# Single-residue changes in an antibody Fv against a cupin domain-containing protein

The target was a bacterial cupin domain-containing protein.

Target sequence: MTDKGPEPFVTDIEDATLGNTAFRDTLWTGKYLQLTVMSIPPGGVVGGEIHDDHDQFIRIESGKAQVVMGPAKDDITFDETVGDDWIALIPAGKFHNIINIGDEDLKLYSLYGPPEHKPGTRHETFADACADPQETDMV

Starting Fv, numbered sequentially along each chain: VH: QVQLQESGAGLVKPSETLSLTCGVAGGSISYQFWSWIRQPPGKGLEWIGEIFYRGYTAYNPSLKSRVTISVDTSKSQFSLKLSSVTAADTAVYYCARRDIFSPGAFVFEYWGQGTLVTVSS VL: DIQMTQSPSILSASVGDRVTITCRASQSIYNALAWYQQKPGKAPTLVIYDASKLQSGVPSRFSGTESGTEFTLTISSLQPDDFATYYCQQAISIPFTFGQGTKLEIK

Predicted complex (target, then binder):
Amino acid sequence: MTDKGPEPFVTDIEDATLGNTAFRDTLWTGKYLQLTVMSIPPGGVVGGEIHDDHDQFIRIESGKAQVVMGPAKDDITFDETVGDDWIALIPAGKFHNIINIGDEDLKLYSLYGPPEHKPGTRHETFADACADPQETDMV
Amino acid sequence: QVQLQESGAGLVKPSETLSLTCGVAGGSISYQFWSWIRQPPGKGLEWIGEIFYRGYTAYNPSLKSRVTISVDTSKSQFSLKLSSVTAADTAVYYCARRDIFSPGAFVFEYWGQGTLVTVSS
Amino acid sequence: DIQMTQSPSILSASVGDRVTITCRASQSIYNALAWYQQKPGKAPTLVIYDASKLQSGVPSRFSGTESGTEFTLTISSLQPDDFATYYCQQAISIPFTFGQGTKLEIK
């Protein structure tokens, strides 16, 4: 799906999230918000990150995941098992990762405030995301 | 730095259960995937399965009915049981870590030295 | 399961040669491929990840490339330490699967 921002945009987020097969795809980039959808294979991860300049909202559309957060990747102070319809609110400056602990693809969508990724960013796999020179927040 | 060491009996009788333990030193067992990979003599590598530190497992479908992987975080150990073994299960067995925090999270950067398990009468 | 097919099974070469080893995936795995080196009696060691990225400590004579579902490991000037068996691994999904191996031996 092409990034529809910053134009007005309305979509069925459940259909868009469940229908996504990419590791990351950007649906809409505006001035203050960016909407992405993600698909994480079993045993996969979103990737350990710190976003110093952004808060992040994540909603699990389908799957089973472990959500970890803390001041640093070696200092995890928050650890929850989550499933369908759960959200995670990730404050700026906090380390976080999300691990698919289920046996099906984990489908989620995310809002960044303000935008994190270059408009229109699409990564087919976690390895693509790791190789992308524009992706600097991985730790 | 993380160090992995396999231990267990090197000889197992047919139809019995192969049992191995991997000790983890020099790092935390938490927040990682821990794998077993085997290599029959003169042959290639086969991923057996893995365990996430909280006990969630995934197994190679070819072995799923006979495999149990478990973890004891208090002892920094994880283990493999393979039931109903035959001569085809003779292999070097490796434990390995899949590092979810580095690029290429689906690769095995740390391996144990391997232990040969022979299935024989 | 994603099948990984390596060629050749055995490669004979001399010190100083440029050698290539090929791995083909049965379906698209994008750039999610790793190469391992294994010496007799030792565990495999990671050489290349993400199809083309050198693991820390690996000599720059090793390189990896991809074209569609075909992946190539190249050693630009073979050294005595490079005689080993090489395995590819698809790194996109479980069950993780390996190629059958390429034995690189002295000519």

All structures and binding changes were computed predictions, not laboratory measurements.

## Step 1: heavy Y53L

Heavy Y53L was predicted to favor binding and became the parent. In CDR-H2, the tyrosine had hydrogen-bonded to target D79, whereas the smaller, nonpolar leucine made no lasting contact. Elsewhere, heavy I100 gained a backbone hydrogen bond to target N97, heavy F106 exchanged target P41 and G43 for F126, and light Y30 lost its hydrogen bond to target E124. The benefit may therefore have been indirect.

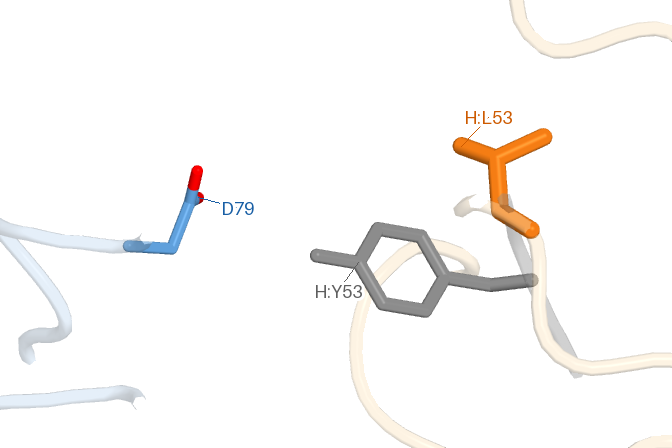
Heavy Y53L beside target D79, with the old side chain in gray, the new one in orange and the target in blue. Only one of the repeated predictions is pictured each time, with dashes for its possible hydrogen bonds; a bond that most other predictions lack is treated as absent in the text.

## Step 2: heavy Y31R

The predicted outcome of heavy Y31R was a large loss of target engagement. This CDR-H1 tyrosine had rested against target V68, I76 and D79 and hydrogen-bonded to D79, but the variant could not be placed reliably. Although arginine can pair with aspartate, it probably made a poor substitute for a ring lying on two hydrophobic side chains.

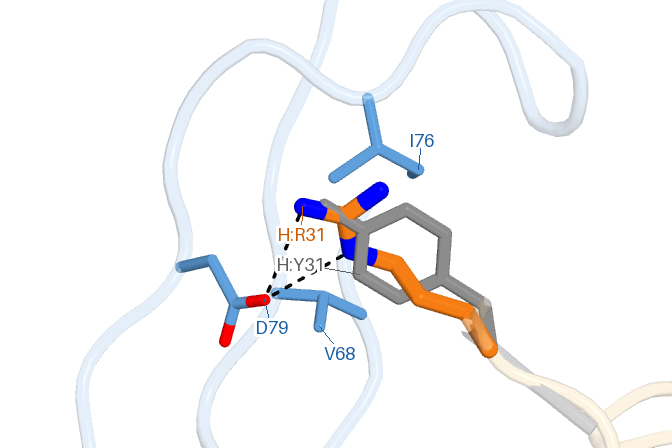
Heavy Y31R with target V68, I76 and D79.

## Step 3: light Y30L

With light Y30L, predicted affinity worsened sharply. The CDR-L1 tyrosine had lain against target E124 and T125, and the leucine variant had no dependable binding mode. A branched, nonpolar side chain may have suited this polar patch badly, but the contacts did not explain the size of the loss.

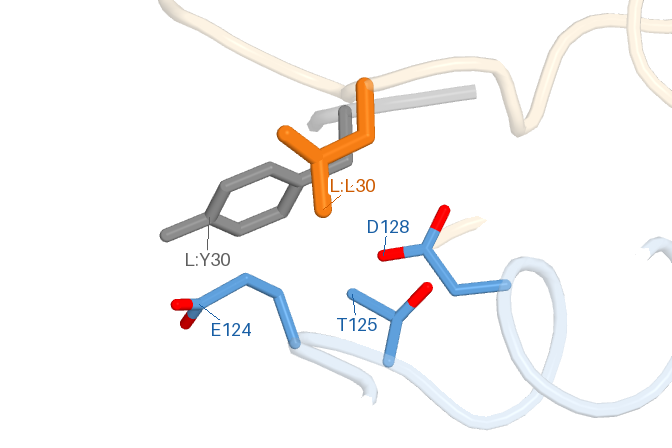
Light Y30L with target E124, T125 and D128.

## Step 4: heavy R98Y

The heavy R98Y variant was modelled as a far weaker binder than the parent. From CDR-H3, arginine had hydrogen-bonded to the backbone of target G43. With tyrosine, the arrangement of the complex was uncertain. A rigid ring presumably could not present a donor where the long, flexible arginine had.

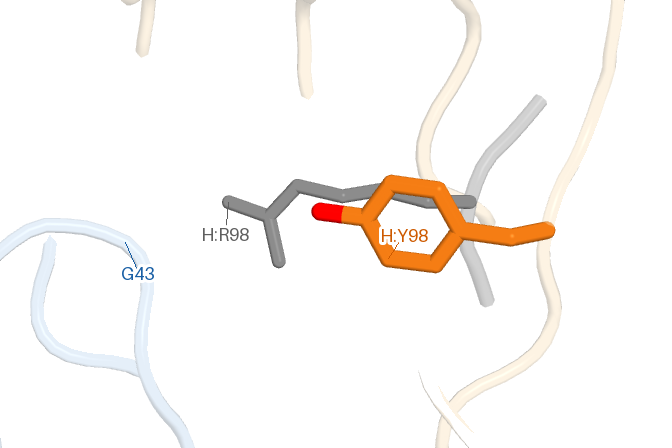
Heavy R98Y near target G43.

## Step 5: heavy Y31F

Heavy Y31F had a strongly unfavorable computed effect on binding. Phenylalanine retained the ring that had covered target V68 and I76 but lacked the hydroxyl, and no trustworthy complex emerged. Together with the arginine result, this suggested that the site needed both an aromatic ring and a well-placed donor for target D79.

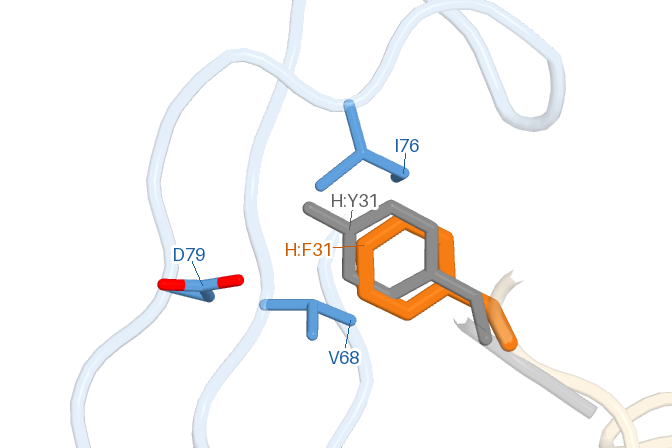
Heavy Y31F with target V68, I76 and D79.

## Step 6: heavy R98N

For heavy R98N, the outcome was a large loss in predicted engagement. The variant found no convincing position on the target. Asparagine can donate hydrogen bonds, but it was probably too short to reach the target G43 backbone. Both replacements tried here also removed a positive charge, so geometry and charge could not be separated.

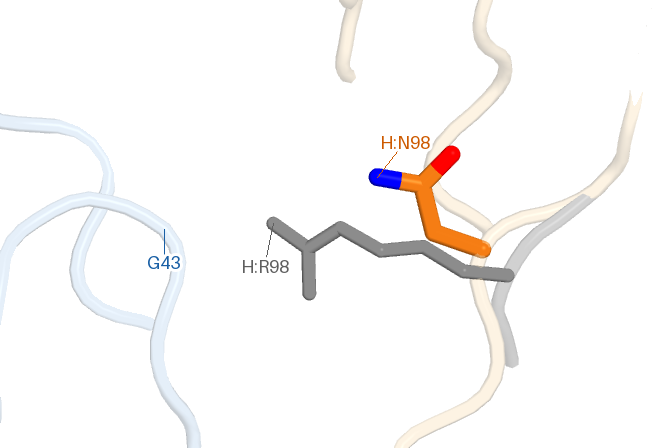
Heavy R98N, overlaid on the parent's pose, near target G43.

## Step 7: heavy F33T

After heavy F33T, expected affinity fell steeply. The CDR-H1 phenylalanine had contacted target G43 and I99, while the variant's placement was too uncertain to assign contacts. The small, polar threonine likely left uncovered a nonpolar surface that the ring had buried.

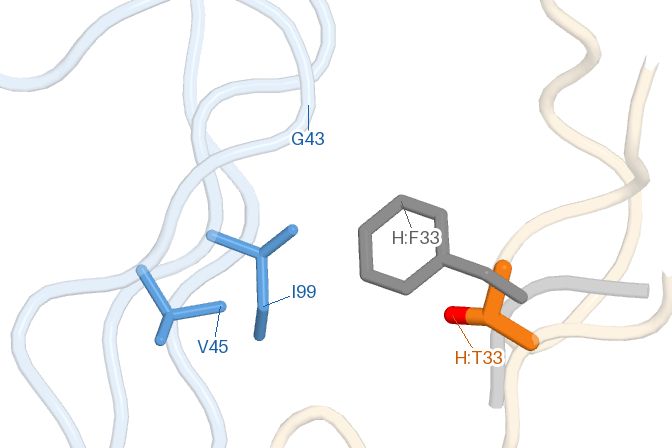
Heavy F33T with target G43, V45 and I99.

## Step 8: heavy Y56H

The heavy Y56H variant was a stronger predicted binder than the parent, and the change was carried forward with heavy Y53L. The CDR-H2 tyrosine had leaned on target G43 and I101. Histidine kept the I101 contact and added a hydrogen bond to target Q66, while heavy S102 gained contact with target F126. The smaller ring plausibly combined packing with a nitrogen positioned for the glutamine amide.

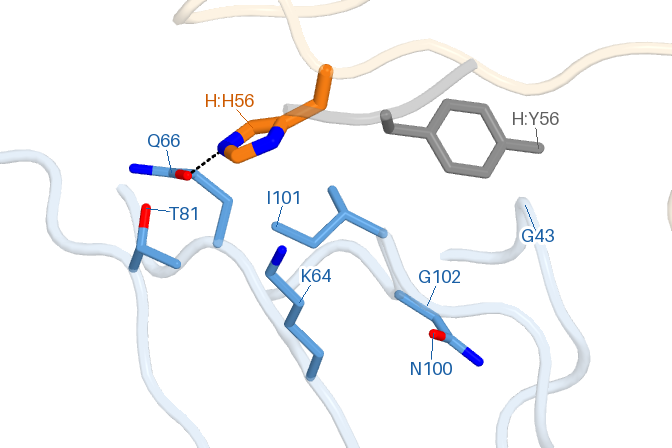
Heavy Y56H among target residues including G43, K64, Q66 and I101.

## Step 9: heavy F106Y

Heavy F106Y was about neutral for predicted binding and was not kept. In this parent, the CDR-H3 phenylalanine touched target P41, G44 and F126. Tyrosine retained the last two and hydrogen-bonded to the target V45 backbone. Light N31 gained contact with target A127, and heavy S102 lost target C130. The new bond may only have offset the lost packing and the cost of taking a hydroxyl out of water.

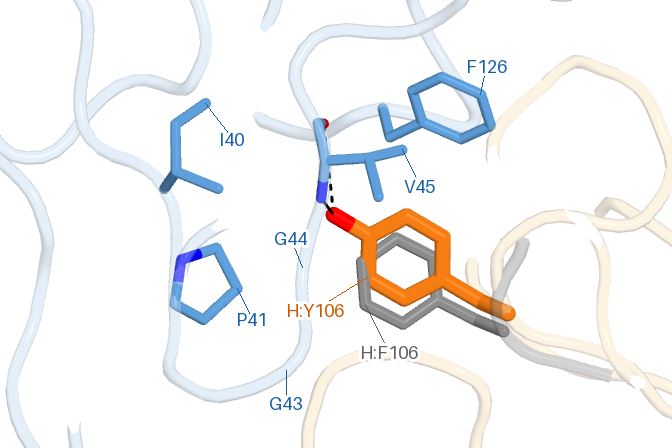
Heavy F106Y among target residues including P41, G44, V45 and F126.

## Step 10: heavy A58F

Heavy A58F left modelled engagement essentially unchanged, and the parent stood. Alanine at this CDR-H2 position had no persistent contact, whereas phenylalanine reached target P42, G43 and I101. Heavy F33 and light N31 also gained packing. However, the hydrogen bonds from heavy H56 to target Q66 and from the light I94 backbone to target P42 disappeared, as did the contact of light S93 with target P41. Gains and losses appeared to cancel.

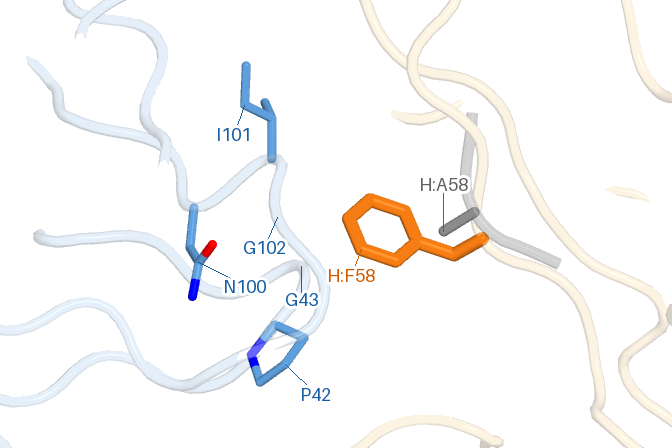
Heavy A58F among target residues including P42, G43 and I101.

## Step 11: heavy F106M

With heavy F106M, predicted affinity improved, and the variant became the parent. Phenylalanine had contacted target P41, G44 and F126; methionine kept G44 and F126 and traded P41 for G43. Glycines leave the backbone exposed, and a flexible, nonpolar side chain may have followed that surface more closely than either aromatic ring.

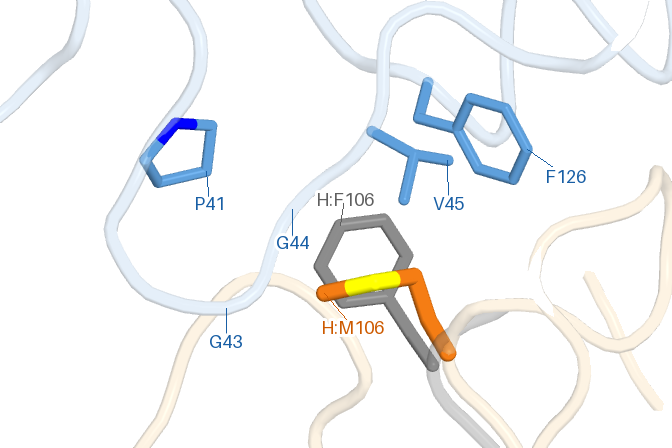
Heavy F106M with target P41, G43, G44, V45 and F126.

## Step 12: light Y30A

The light Y30A variant was predicted to bind about as well as the parent and was not adopted. Tyrosine had packed against target E124 and T125 and, in this parent, hydrogen-bonded to E124. Alanine only grazed T125, and heavy M106 lost contact with target F126. The tyrosine thus seemed dispensable here. The earlier loss with leucine may have reflected its shape or the different parent.

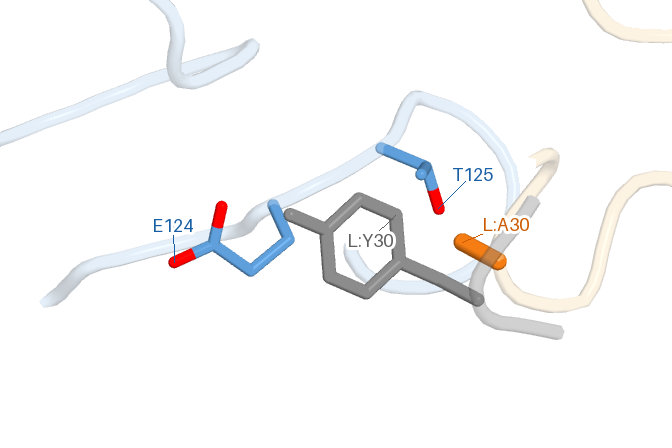
Light Y30A with target E124 and T125.

## Step 13: heavy R54Y

The computed effect of heavy R54Y on binding was roughly neutral, so arginine stayed. Its salt bridge from CDR-H2 to target D79 gave way to a glancing tyrosine contact, and heavy L53 also lost contact with D79. The charge pair apparently added little, perhaps because the cost of shedding water offset the attraction.

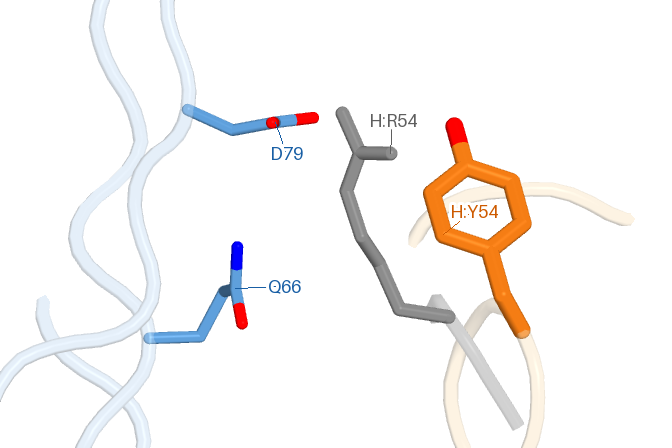
Heavy R54Y with target Q66 and D79.

## Step 14: heavy L53H

The outcome of heavy L53H was a loss in predicted engagement. Leucine by now sat against target Q66 and D79, whereas histidine merely brushed D79. Heavy F52 lost contact with target I101, and heavy H56 lost its hydrogen bond to target Q66. The polar ring may have seated CDR-H2 less well than leucine did.

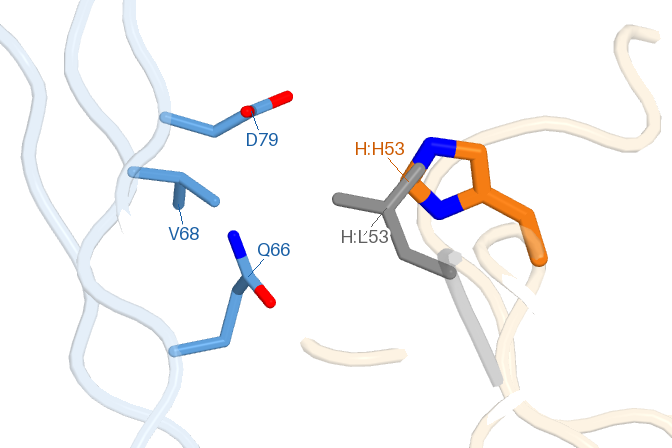
Heavy L53H with target Q66, V68 and D79.

## Step 15: heavy F101R

After heavy F101R, modelled affinity worsened. The CDR-H3 phenylalanine had rested on target K73 and F95. Arginine instead brought a positive charge close to K73, and heavy F52 lost contact with target I101. Repulsion combined with lost nonpolar packing was the likely cause.

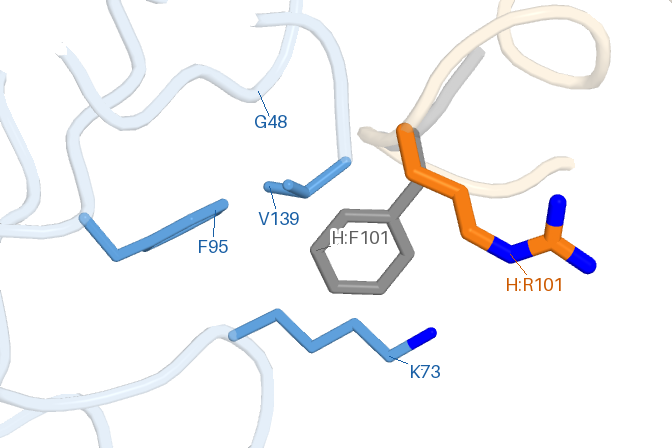
Heavy F101R with target G48, K73, F95 and V139.

## Step 16: heavy L53Y

The heavy L53Y variant, which restored the starting residue, was a weaker predicted binder than the parent. A hydrogen bond to target D79 replaced leucine's packing against Q66 and D79. Heavy R54, I100 and P103 gained contacts, but heavy H56 lost its bond to target Q66, and heavy F101 and M106 parted from target K73 and F126, respectively. As with histidine, a ring here seemed to shift the surrounding interface unfavorably.

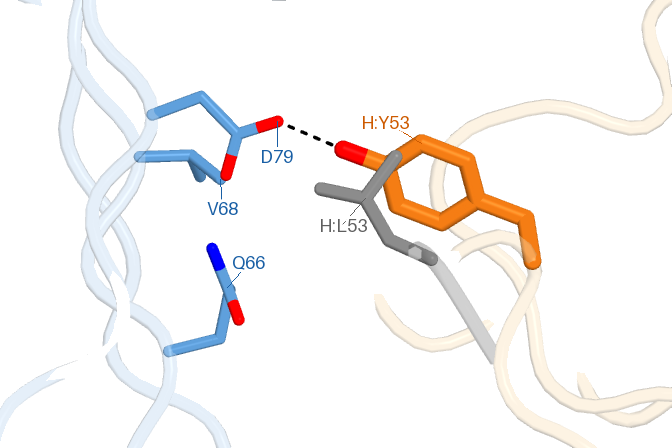
Heavy L53Y with target Q66, V68 and D79.

## Step 17: heavy H56P

Heavy H56P was predicted to be unfavorable for binding. Proline preserved the contact with target I101 but could not replace histidine's hydrogen bond to target Q66. Heavy F52 lost target I101, and heavy L53 lost target Q66 and D79, suggesting that proline's constrained backbone also disturbed the loop.

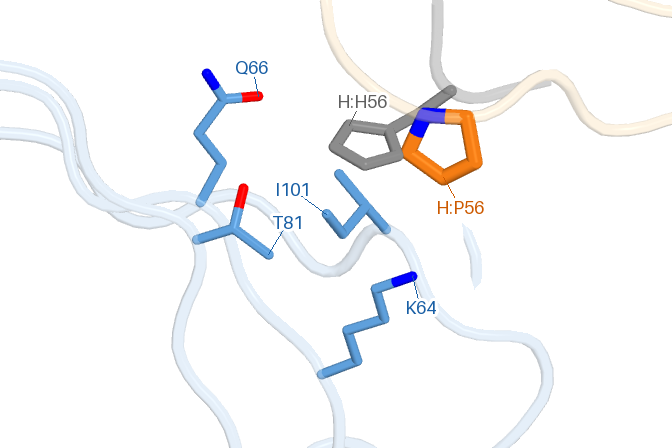
Heavy H56P with target K64, Q66, T81 and I101.

## The design with heavy Y53L, Y56H and F106M

The best design carried heavy Y53L, Y56H and F106M. It was predicted to bind far better than the starting Fv, with moderate confidence in its modelled interface.

Final sequence: VH: QVQLQESGAGLVKPSETLSLTCGVAGGSISYQFWSWIRQPPGKGLEWIGEIFLRGHTAYNPSLKSRVTISVDTSKSQFSLKLSSVTAADTAVYYCARRDIFSPGAMVFEYWGQGTLVTVSS VL: DIQMTQSPSILSASVGDRVTITCRASQSIYNALAWYQQKPGKAPTLVIYDASKLQSGVPSRFSGTESGTEFTLTISSLQPDDFATYYCQQAISIPFTFGQGTKLEIK

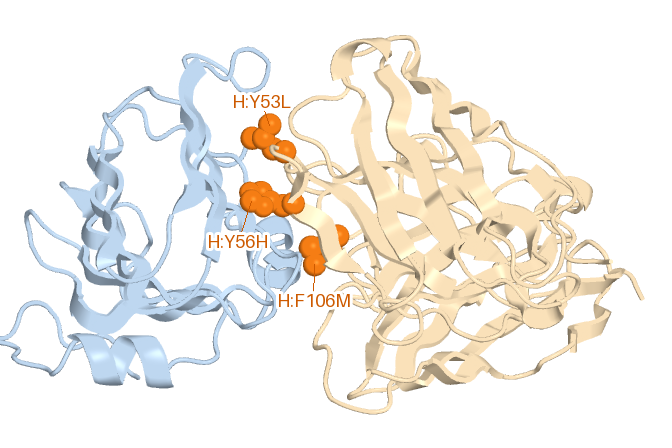
The whole final complex, with the target in pale blue, the binder in pale orange and side chains that differ from the start as orange spheres.

## What the predictions favored

Predicted binding depended strongly on heavy Y31, F33 and R98, where every replacement tried caused a large loss. These supplied a hydroxyl-bearing ring at target V68, I76 and D79, a large nonpolar group on target I99, and a long, charged donor to the target G43 backbone.

The predictions also favored leucine at heavy 53 beside target Q66 and D79, histidine at heavy 56 spanning target Q66 and I101, and flexible methionine at heavy 106 against target G43, G44 and F126. Added bulk at heavy 58 and a hydroxyl at heavy 106 brought no clear gain, and the heavy R54 salt bridge appeared expendable.

They disfavored a positive charge in place of heavy F101 near target K73, histidine or tyrosine at heavy 53, and proline at heavy 56. Leucine at light 30 was strongly disfavored, although alanine was tolerated there in a later parent.